Side-chain preferences of a minibinder for an Activator of Hsp90 ATPase homologue 1/2-like protein

A helical glutamate stands out at this site, where it meets side chains from two different helices of the starting binder. The target is an Activator of Hsp90 ATPase homologue 1/2-like C-terminal domain-containing protein, possibly represented by just one domain, and the binder is an 86-residue minibinder. All structures and outcomes here are model predictions, and none has been checked by experiment.

Target sequence: MSVDAVLDGDQLIASRQLGADPELVWTMFTTPAHLAAFWGGDHATVTPESVVVDLRVGGTFELETRGPDGSTHRLSFRYEAIDPPNRLVLTEPRTGLTTAISLRPSAGGTSVTIHQRRLPPELQTEQARAGLAGILRRLGAVADELTDERRRSR

Starting design: SEEEDGELDAEANYFLSQLARKIAIGEDEDSILKALRNAVRAIKKAKNEELAEEMRDTIRRWVERLVERSGDDSFLEAFEETEAED

Computed backbone of the complex, before any changes:
């Protein structure tokens, strides 16, 4: 299924359907190796050993992304809510940008919704919308691979 | 090639996004200046001319705000110098 992504003022909402169940998708959002595979979206890569997941309220999610020219950028978020396997909320502390990830059982798989609020004006752009859509597109590709691997292993 | 053109356009999007984040989180002047030059250079390589023009207009608006807030012409000078590079 395709990715839907809409920018509306200081909010950005993106969603897609996955065949993977909510517990697998939860694992993808909370495991460093899986995060490294999809968080860079369509045009950046994640340095795998850079991913830090301290999965507790007040804990940190950090990673380094590498752009197409080899340049790097460090991202840092704080966990605000952790409700496995259905809901994860992150903030960027310096701006208050809030990202809520919701995983709802749907059609034998998972409906994934990412809702960003308090976007700074500089991030209220088509580039930000496309970036989030790319992350969800990449998430779907990785989820399909993991589902296929589990089927073959069993 | 069409694949190479798409990669150059993706680089421009990436660098514009990095510049936007650095401005939004209030990184120091040197960090923002470096990101600004990188974004302008990437936009000059982009093959989608309409997209590149939109990106350039966006950067100009951000630079104007940075200069207004700081009273520091360095952002405008960096933008113009990088635009003028061959």
């Amino acid at each position: 299924m395709s990715v839907d992504a809409v920018l509306d003022g200081d909010q950005l909402i993106a969603s897609r359907q996955l065949g993977a169940d909510p517990e697998l998708v939860w694992t993808m959002f909370t495991t460093p190796a899986h995060l490294a595979a999809f968080w860079g979206g369509d045009h950046a890569t994640v340095t795998p050993e850079s991913v830090v997941v301290d999965l507790r309220v007040g804990g940190t999610f950090e990673l380094e992304t590498r752009g197409p020219d080899g340049s790097t950028h460090r991202l840092s978020f704080r966990y605000e809510a952790i409700d496995p396997p259905n809901r994860l909320v992150l903030t960027e502390p310096r701006t208050g940008l809030t990202t809520a990830i919701s995983l709802r059982p749907s059609a034998g798989g998972t409906s994934v919704t990412i809702h960003q609020r308090r976007l700074p004006p500089e991030l209220q752009t088509e580039q930000a919308r496309a970036g989030l859509a790319g992350i969800l597109r990449r998430l779907g590709a990785v989820a399909d691979e993991l589902t296929d691997e589990r089927r073959r292993s069993r | 090639s069409e694949e190479e053109d798409g990669e150059l356009d993706a680089e421009a999007n990436y660098f514009l996004s990095q510049l936007a984040r650095k401005i939004a989180i209030g990184e120091d002047e040197d960090s923002i200046l470096k990101a600004l030059r990188n974004a302008v250079r990437a936009i000059k390589k982009a093959k989608n001319e309409e997209l590149a023009e939109e990106m350039r207009d966006t950067i100009r608006r951000w630079v104007e705000r940075l200069v207004e807030r700081s009273g520091d012409d360095s952002f405008l000078e960096a933008f113009e110098e990088t635009e003028a590079e061959d």

The glutamate is the target's E122, which touches binder A20 and I23 in helix 1 and W62 in helix 3. The rest of helix 1 runs past the target's P68 and D69 loop, strand residue H73, helical Q127, and loop residues R94, T95 and P120. Each round alters the template, meaning the best design so far, and is compared with it.

Round 1. According to the prediction, the A20R+I25V+M55F variant binds the target worse than the template. It has no reliable bound structure. In the template, binder A20 lies against target E122, I25 against R94 and T95, and M55 grazes Q127. Arginine might seem a natural partner for E122, but it may not fit where alanine sits; the three changes cannot be separated.

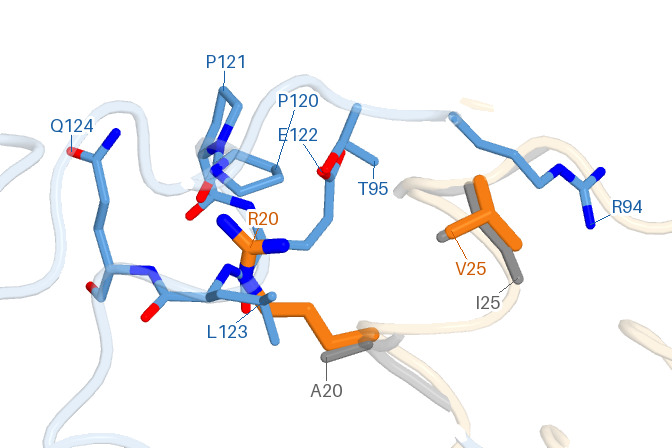
A20R and I25V overlaid on the template's pose near target R94, T95 and E122, with old side chains gray, new ones orange and target residues blue. Only one of the repeated predictions is pictured each time, with dashes for its possible hydrogen bonds; a bond that most other predictions lack is treated as absent in the text.

Round 2. Q18H+E54Q+W62F probably improves binding, as modelled. Binder H18 keeps the glutamine's hydrogen bond and contact with target H73, and F62 takes the tryptophan's place against E122. Position 54, in helix 3, has no lasting contact either way. The partners are unchanged, so the contacts do not explain the gain. All three changes enter the template.

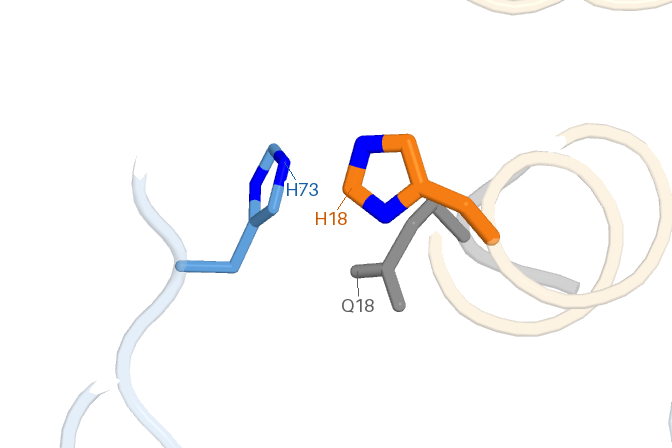
Q18H beside target H73.

Round 3. With A20I, predicted affinity for the target falls sharply. The binder's alanine rests against target E122, whereas the isoleucine variant cannot be placed with confidence. The likely reason is too little room for a branched side chain, which would also fit the arginine result in round 1.

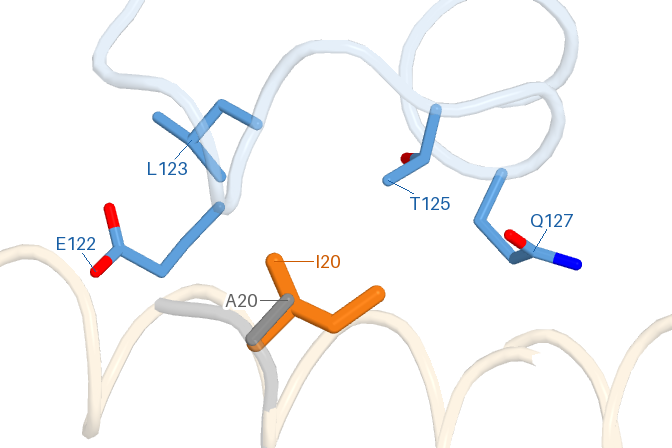
A20I with target E122, L123, T125 and Q127.

Round 4. According to the prediction, the E11L+Y14D+R65K variant binds far worse than the template. Its position on the target is uncertain. In the template, binder E11 touches target P68, R65 forms a salt bridge with E122, and Y14 covers A44, G67 and P68 while hydrogen-bonding to the G67 backbone. Trading that ring for a short acid is a plausible cause, although it is not isolated.

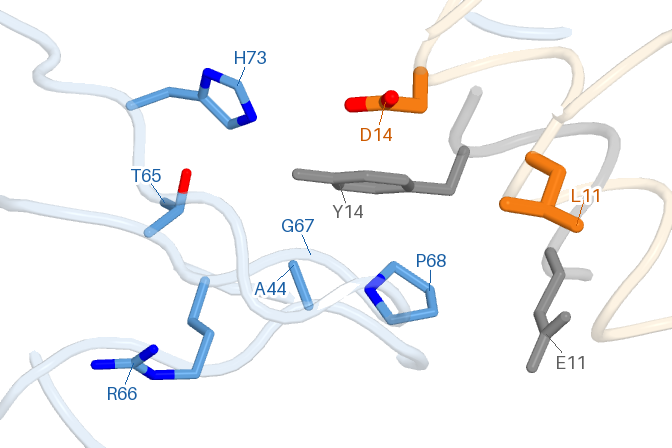
Y14D and E11L overlaid on the template's pose near target A44, G67, P68 and H73.

Round 5. A24G is predicted to impair binding severely. Binder A24 sits against target P120, and without its methyl group no dependable complex emerges. Glycine removes a small nonpolar contact and generally destabilizes helices, and either effect could be responsible.

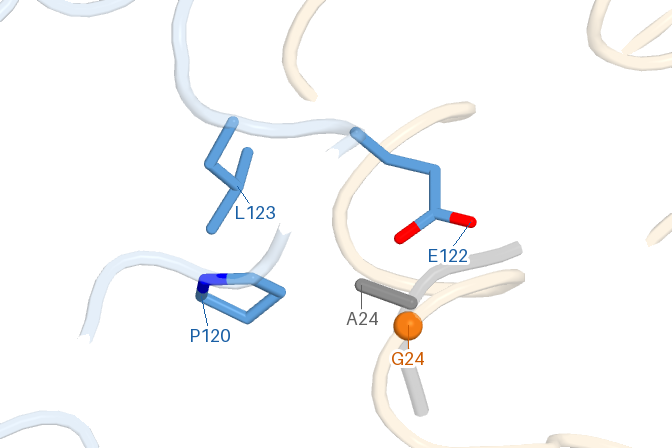
A24G with target P120, E122 and L123.

Round 6. With F15K, affinity is expected to rise greatly. The binder's phenylalanine lies against target P68 and D69; the lysine instead forms a salt bridge with D69 and a hydrogen bond to S71. A positive, flexible side chain appears to suit this acidic, polar patch better than a ring. Nearby, binder E11 gains a hydrogen bond to the D69 backbone, although this brings like charges together, and binder N13, Y14 and I25 lose touch with Q127, P68 and T95, respectively. K15 is carried forward.

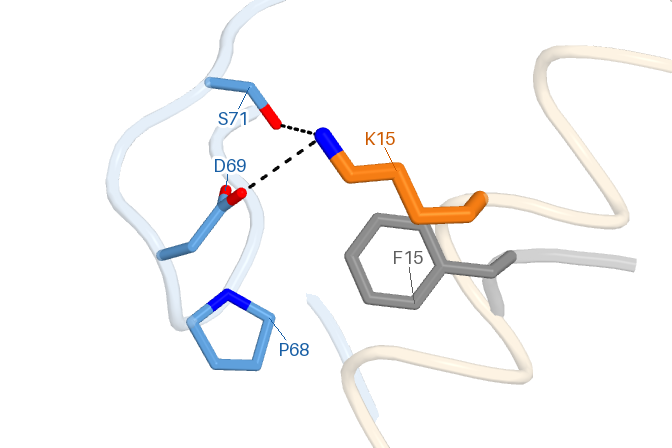
F15K with target P68, D69 and S71.

Round 7. According to the prediction, the Y14S variant binds much more weakly than the template. Binder Y14 now spans target A44, T65, R66, G67 and H73, with hydrogen bonds to T65 and the backbones of T65 and H73. The serine variant has no trustworthy binding mode. Serine still offers a hydroxyl, so the missing reach and surface of the ring probably account for the loss.

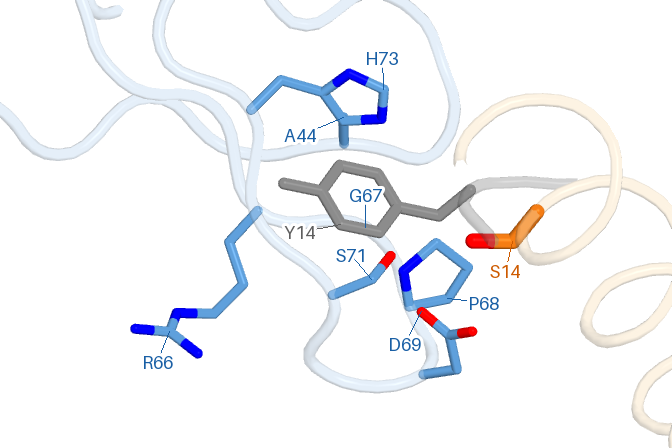
Y14S with target A44, R66, G67 and H73.

Round 8. E11L+N13S+Y14N probably impairs binding in the model. Binder L11 stays against target P68 and D69, shedding both the charge repulsion and the backbone hydrogen bond. Position 13 leaves H43 and only brushes Q127, and N14 reaches just P68, abandoning the surface that tyrosine covers. Elsewhere, binder I25 regains T95 and T58 loses a hydrogen bond to Q127. The lost ring is again a likely contributor, though the contacts do not show why the penalty is milder than for Y14S.

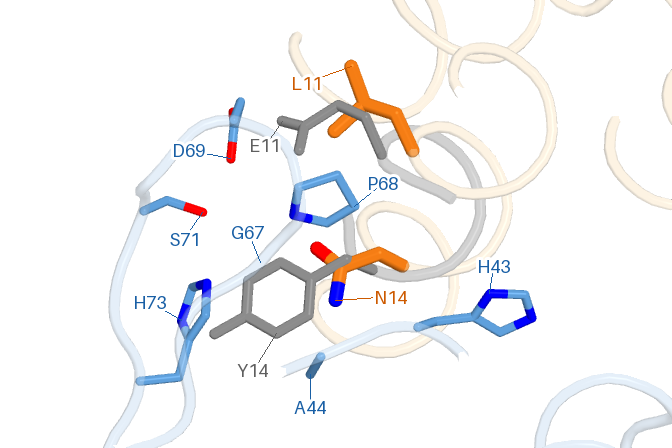
Y14N and E11L with target A44, P68, D69 and H73.

Round 9. With E11N+Y14F+L16F, predicted affinity increases. Binder F14 covers the same target residues as tyrosine without its hydrogen bonds, which suggests that the ring matters more than the hydroxyl. N11 stays against P68 and D69, losing the backbone hydrogen bond but also the repulsion, and F16 replaces leucine against Q127. Binder I25 and T58 shift as in round 8. No single change can be credited, and all three join the template.

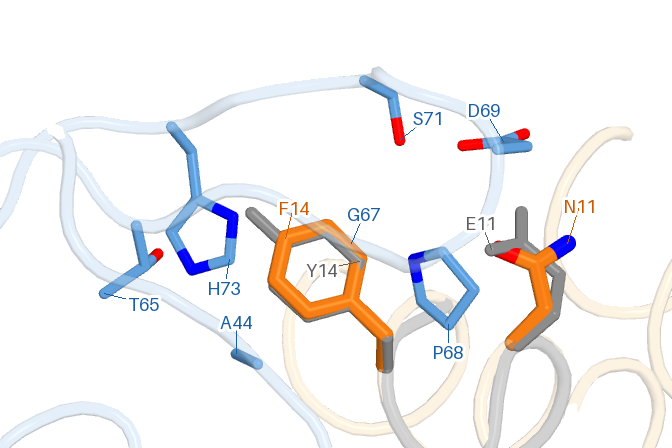
Y14F and E11N with target A44, T65, D69 and H73.

Round 10. According to the prediction, the K15R variant binds about as well as the template. Arginine keeps the salt bridge to target D69 and drops the hydrogen bond to S71, while binder N11 gains hydrogen bonds to D69. The shared positive charge seems to be what counts. The template retains lysine.

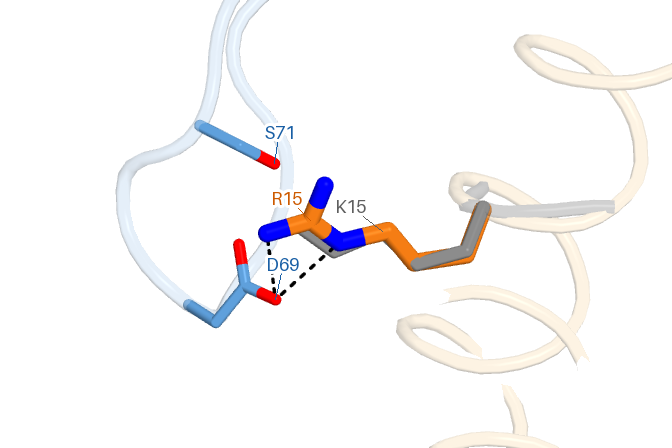
K15R with target D69 and S71.

Round 11. F62K is expected to weaken binding greatly. Binder F62 lies against target E122, and the lysine variant yields no credible complex. A nearby acid evidently does not guarantee that lysine helps. The ring may be needed to cover the glutamate's aliphatic stem or to support the binder's own helices, while binder R65 already supplies a countercharge.

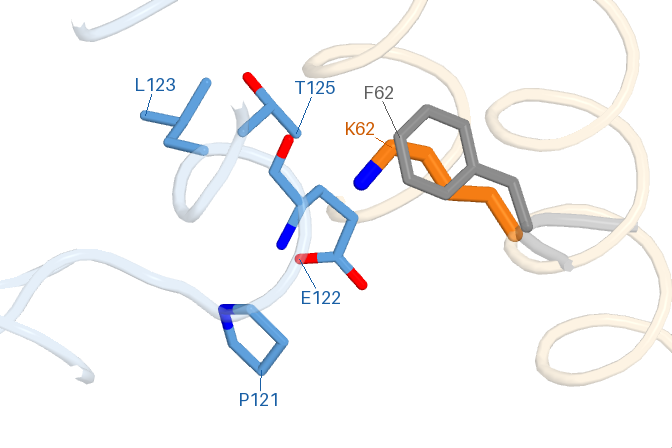
F62K overlaid on the template's pose near target P121, E122, L123 and T125.

Round 12. With A24F, computed affinity drops steeply. Where the binder's alanine touches only target P120, phenylalanine also reaches E92, T95, L97, E122 and L123, and neighboring binder I25 loses T95. The extra contacts probably reflect crowding, with a ring forced between acidic side chains. Together with A24G, this points to a space suited to a methyl group.

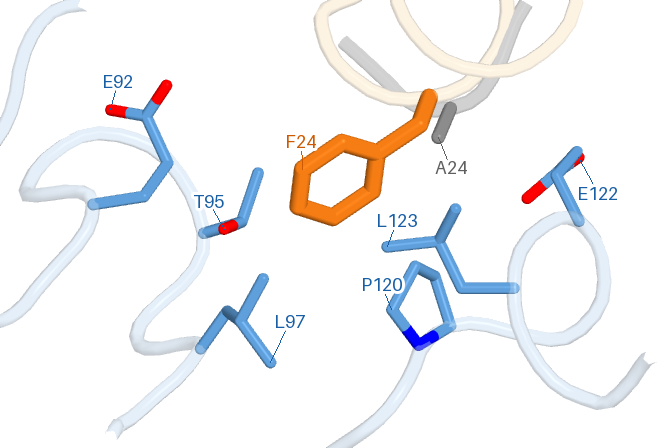
A24F with target E92, T95, L97, P120, E122 and L123.

Round 13. According to the prediction, the F16A variant binds less well than the template. Binder F16 rests against target Q127, whereas alanine makes no persistent contact. A side chain long enough to reach Q127 therefore appears useful, although this does not establish that phenylalanine beats the original leucine.

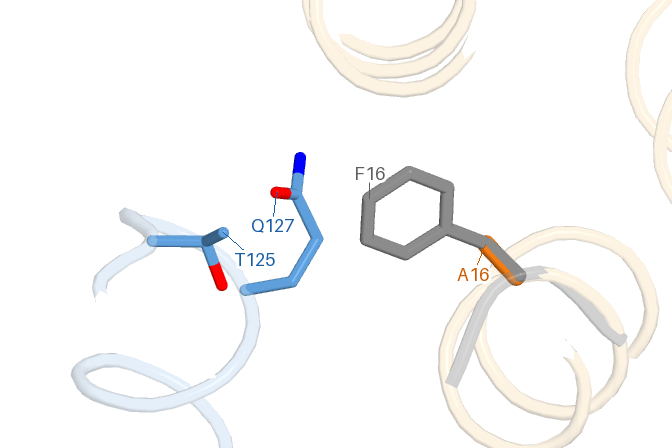
F16A with target T125 and Q127.

Round 14. F14E+F16M+R21E is predicted to impair binding heavily. The model cannot settle on a bound arrangement. In the template, binder F14 covers the target surface around T65 and H73, F16 meets Q127, and R21 lies against L75. Losing the ring at 14 fits earlier results, but added negative charge facing an acidic site could also contribute.

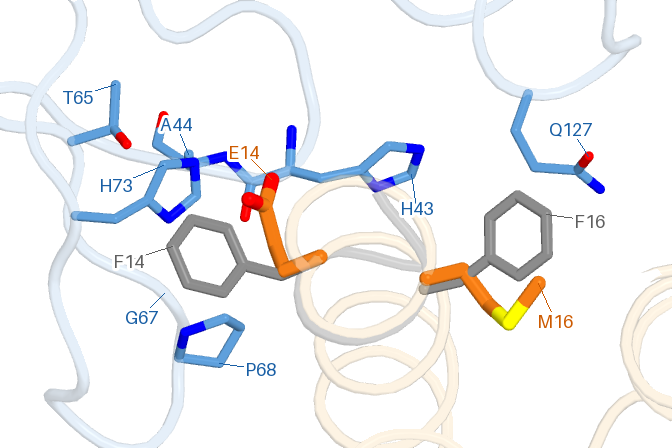
F14E and F16M overlaid on the template's pose near target A44, T65, H73 and Q127.

Round 15. With N13D+R21L+R65Y, affinity is expected to decrease markedly. Again the binder's placement is uncertain. The changes affect binder N13 against target H43, R21 against L75, and the salt bridge from R65 to E122, which tyrosine cannot form. Together they also make the binder more negative, but their individual costs are unknown.

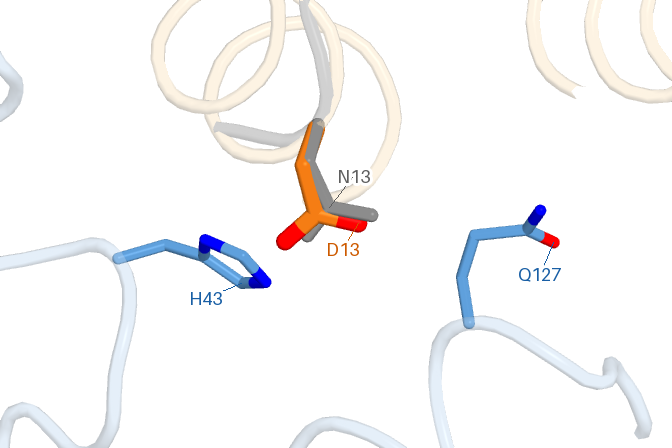
N13D overlaid on the template's pose near target H43 and Q127.

Round 16. According to the prediction, the F16R+A24S+I25V variant binds far worse than the template. Binder R16 still meets target Q127 and S24 still meets P120, while V25 loses T95 and gains a backbone hydrogen bond to R94. Binder N13 leaves H43, and N11 and T58 gain hydrogen bonds to the D69 backbone and Q127. These shifts do not readily explain so large a loss; reduced nonpolar contact is one possibility.

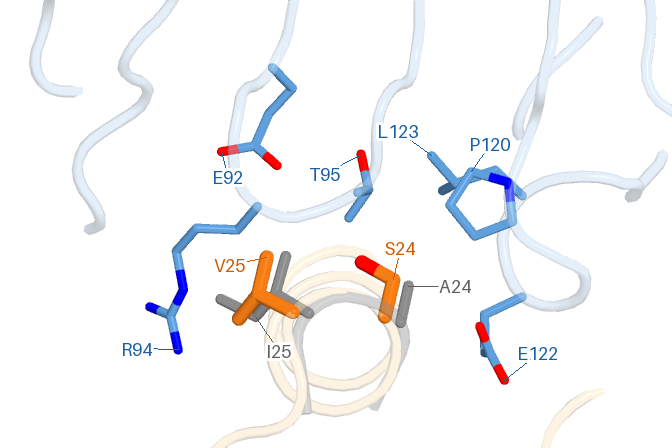
I25V and A24S with target R94, T95 and P120.

Round 17. K15A+I25T+F62L is predicted to weaken binding substantially. Binder A15 gives up the salt bridge to target D69 and the hydrogen bond to S71, while T25 and L62 keep their predecessors' partners, R94 and T95 for the former and E122 for the latter. Binder N11 loses D69, N13 moves from H43 to Q127, and F14 trades T65 for P68. Given round 6, the missing charge is a likely cause, though the other changes may add to it.

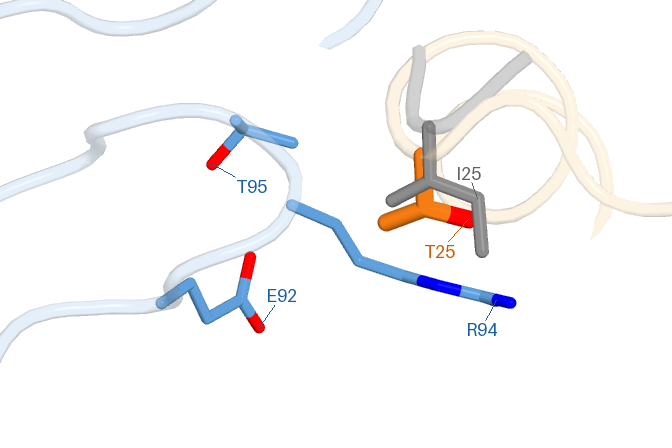
I25T with target E92, R94 and T95.

The best design overall is the template from round 9, carrying E11N+Y14F+F15K+L16F+Q18H+E54Q+W62F. It is predicted to bind far better than the starting design, and its interface is modelled with confidence.

Final design: SEEEDGELDANANFKFSHLARKIAIGEDEDSILKALRNAVRAIKKAKNEELAEQMRDTIRRFVERLVERSGDDSFLEAFEETEAED

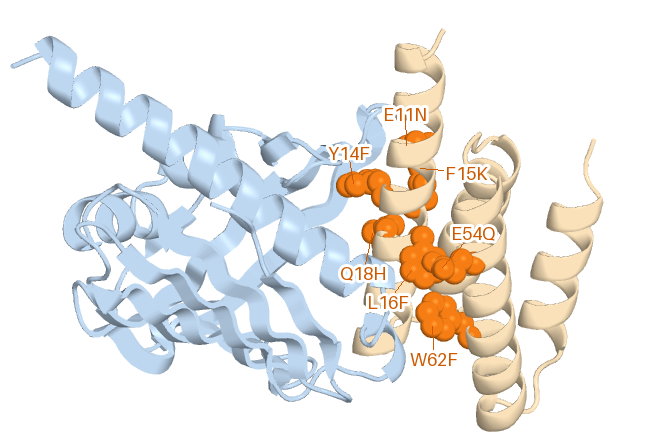
The whole final complex, with the target pale blue, the binder pale orange and side chains that differ from the start as orange spheres.

The predictions favor an interface carried mainly by binder helix 1, with support from helix 3. The clearest preferences are an aromatic ring at binder position 14, over target A44, T65 to G67 and H73, and lysine or arginine at 15, paired with D69. Alanine is favored at 20 and 24, against E122 and P120. Position 16 benefits from a large nonpolar side chain that reaches Q127, and an aromatic residue suits 62, beside E122.

Support is less direct for a neutral asparagine at binder position 11 near target D69, histidine at 18 against H73, isoleucine at 25 against R94 and T95, and arginines at 21 and 65 against L75 and E122, because these positions change only in combinations. The predictions argue against bulk at 20 or 24, glycine at 24, small polar or acidic residues at 14, alanine at 16 and lysine at 62. Against this target, added positive charge is favored where it can reach D69, while the positions closest around E122 and P120 appear to depend on a close nonpolar fit.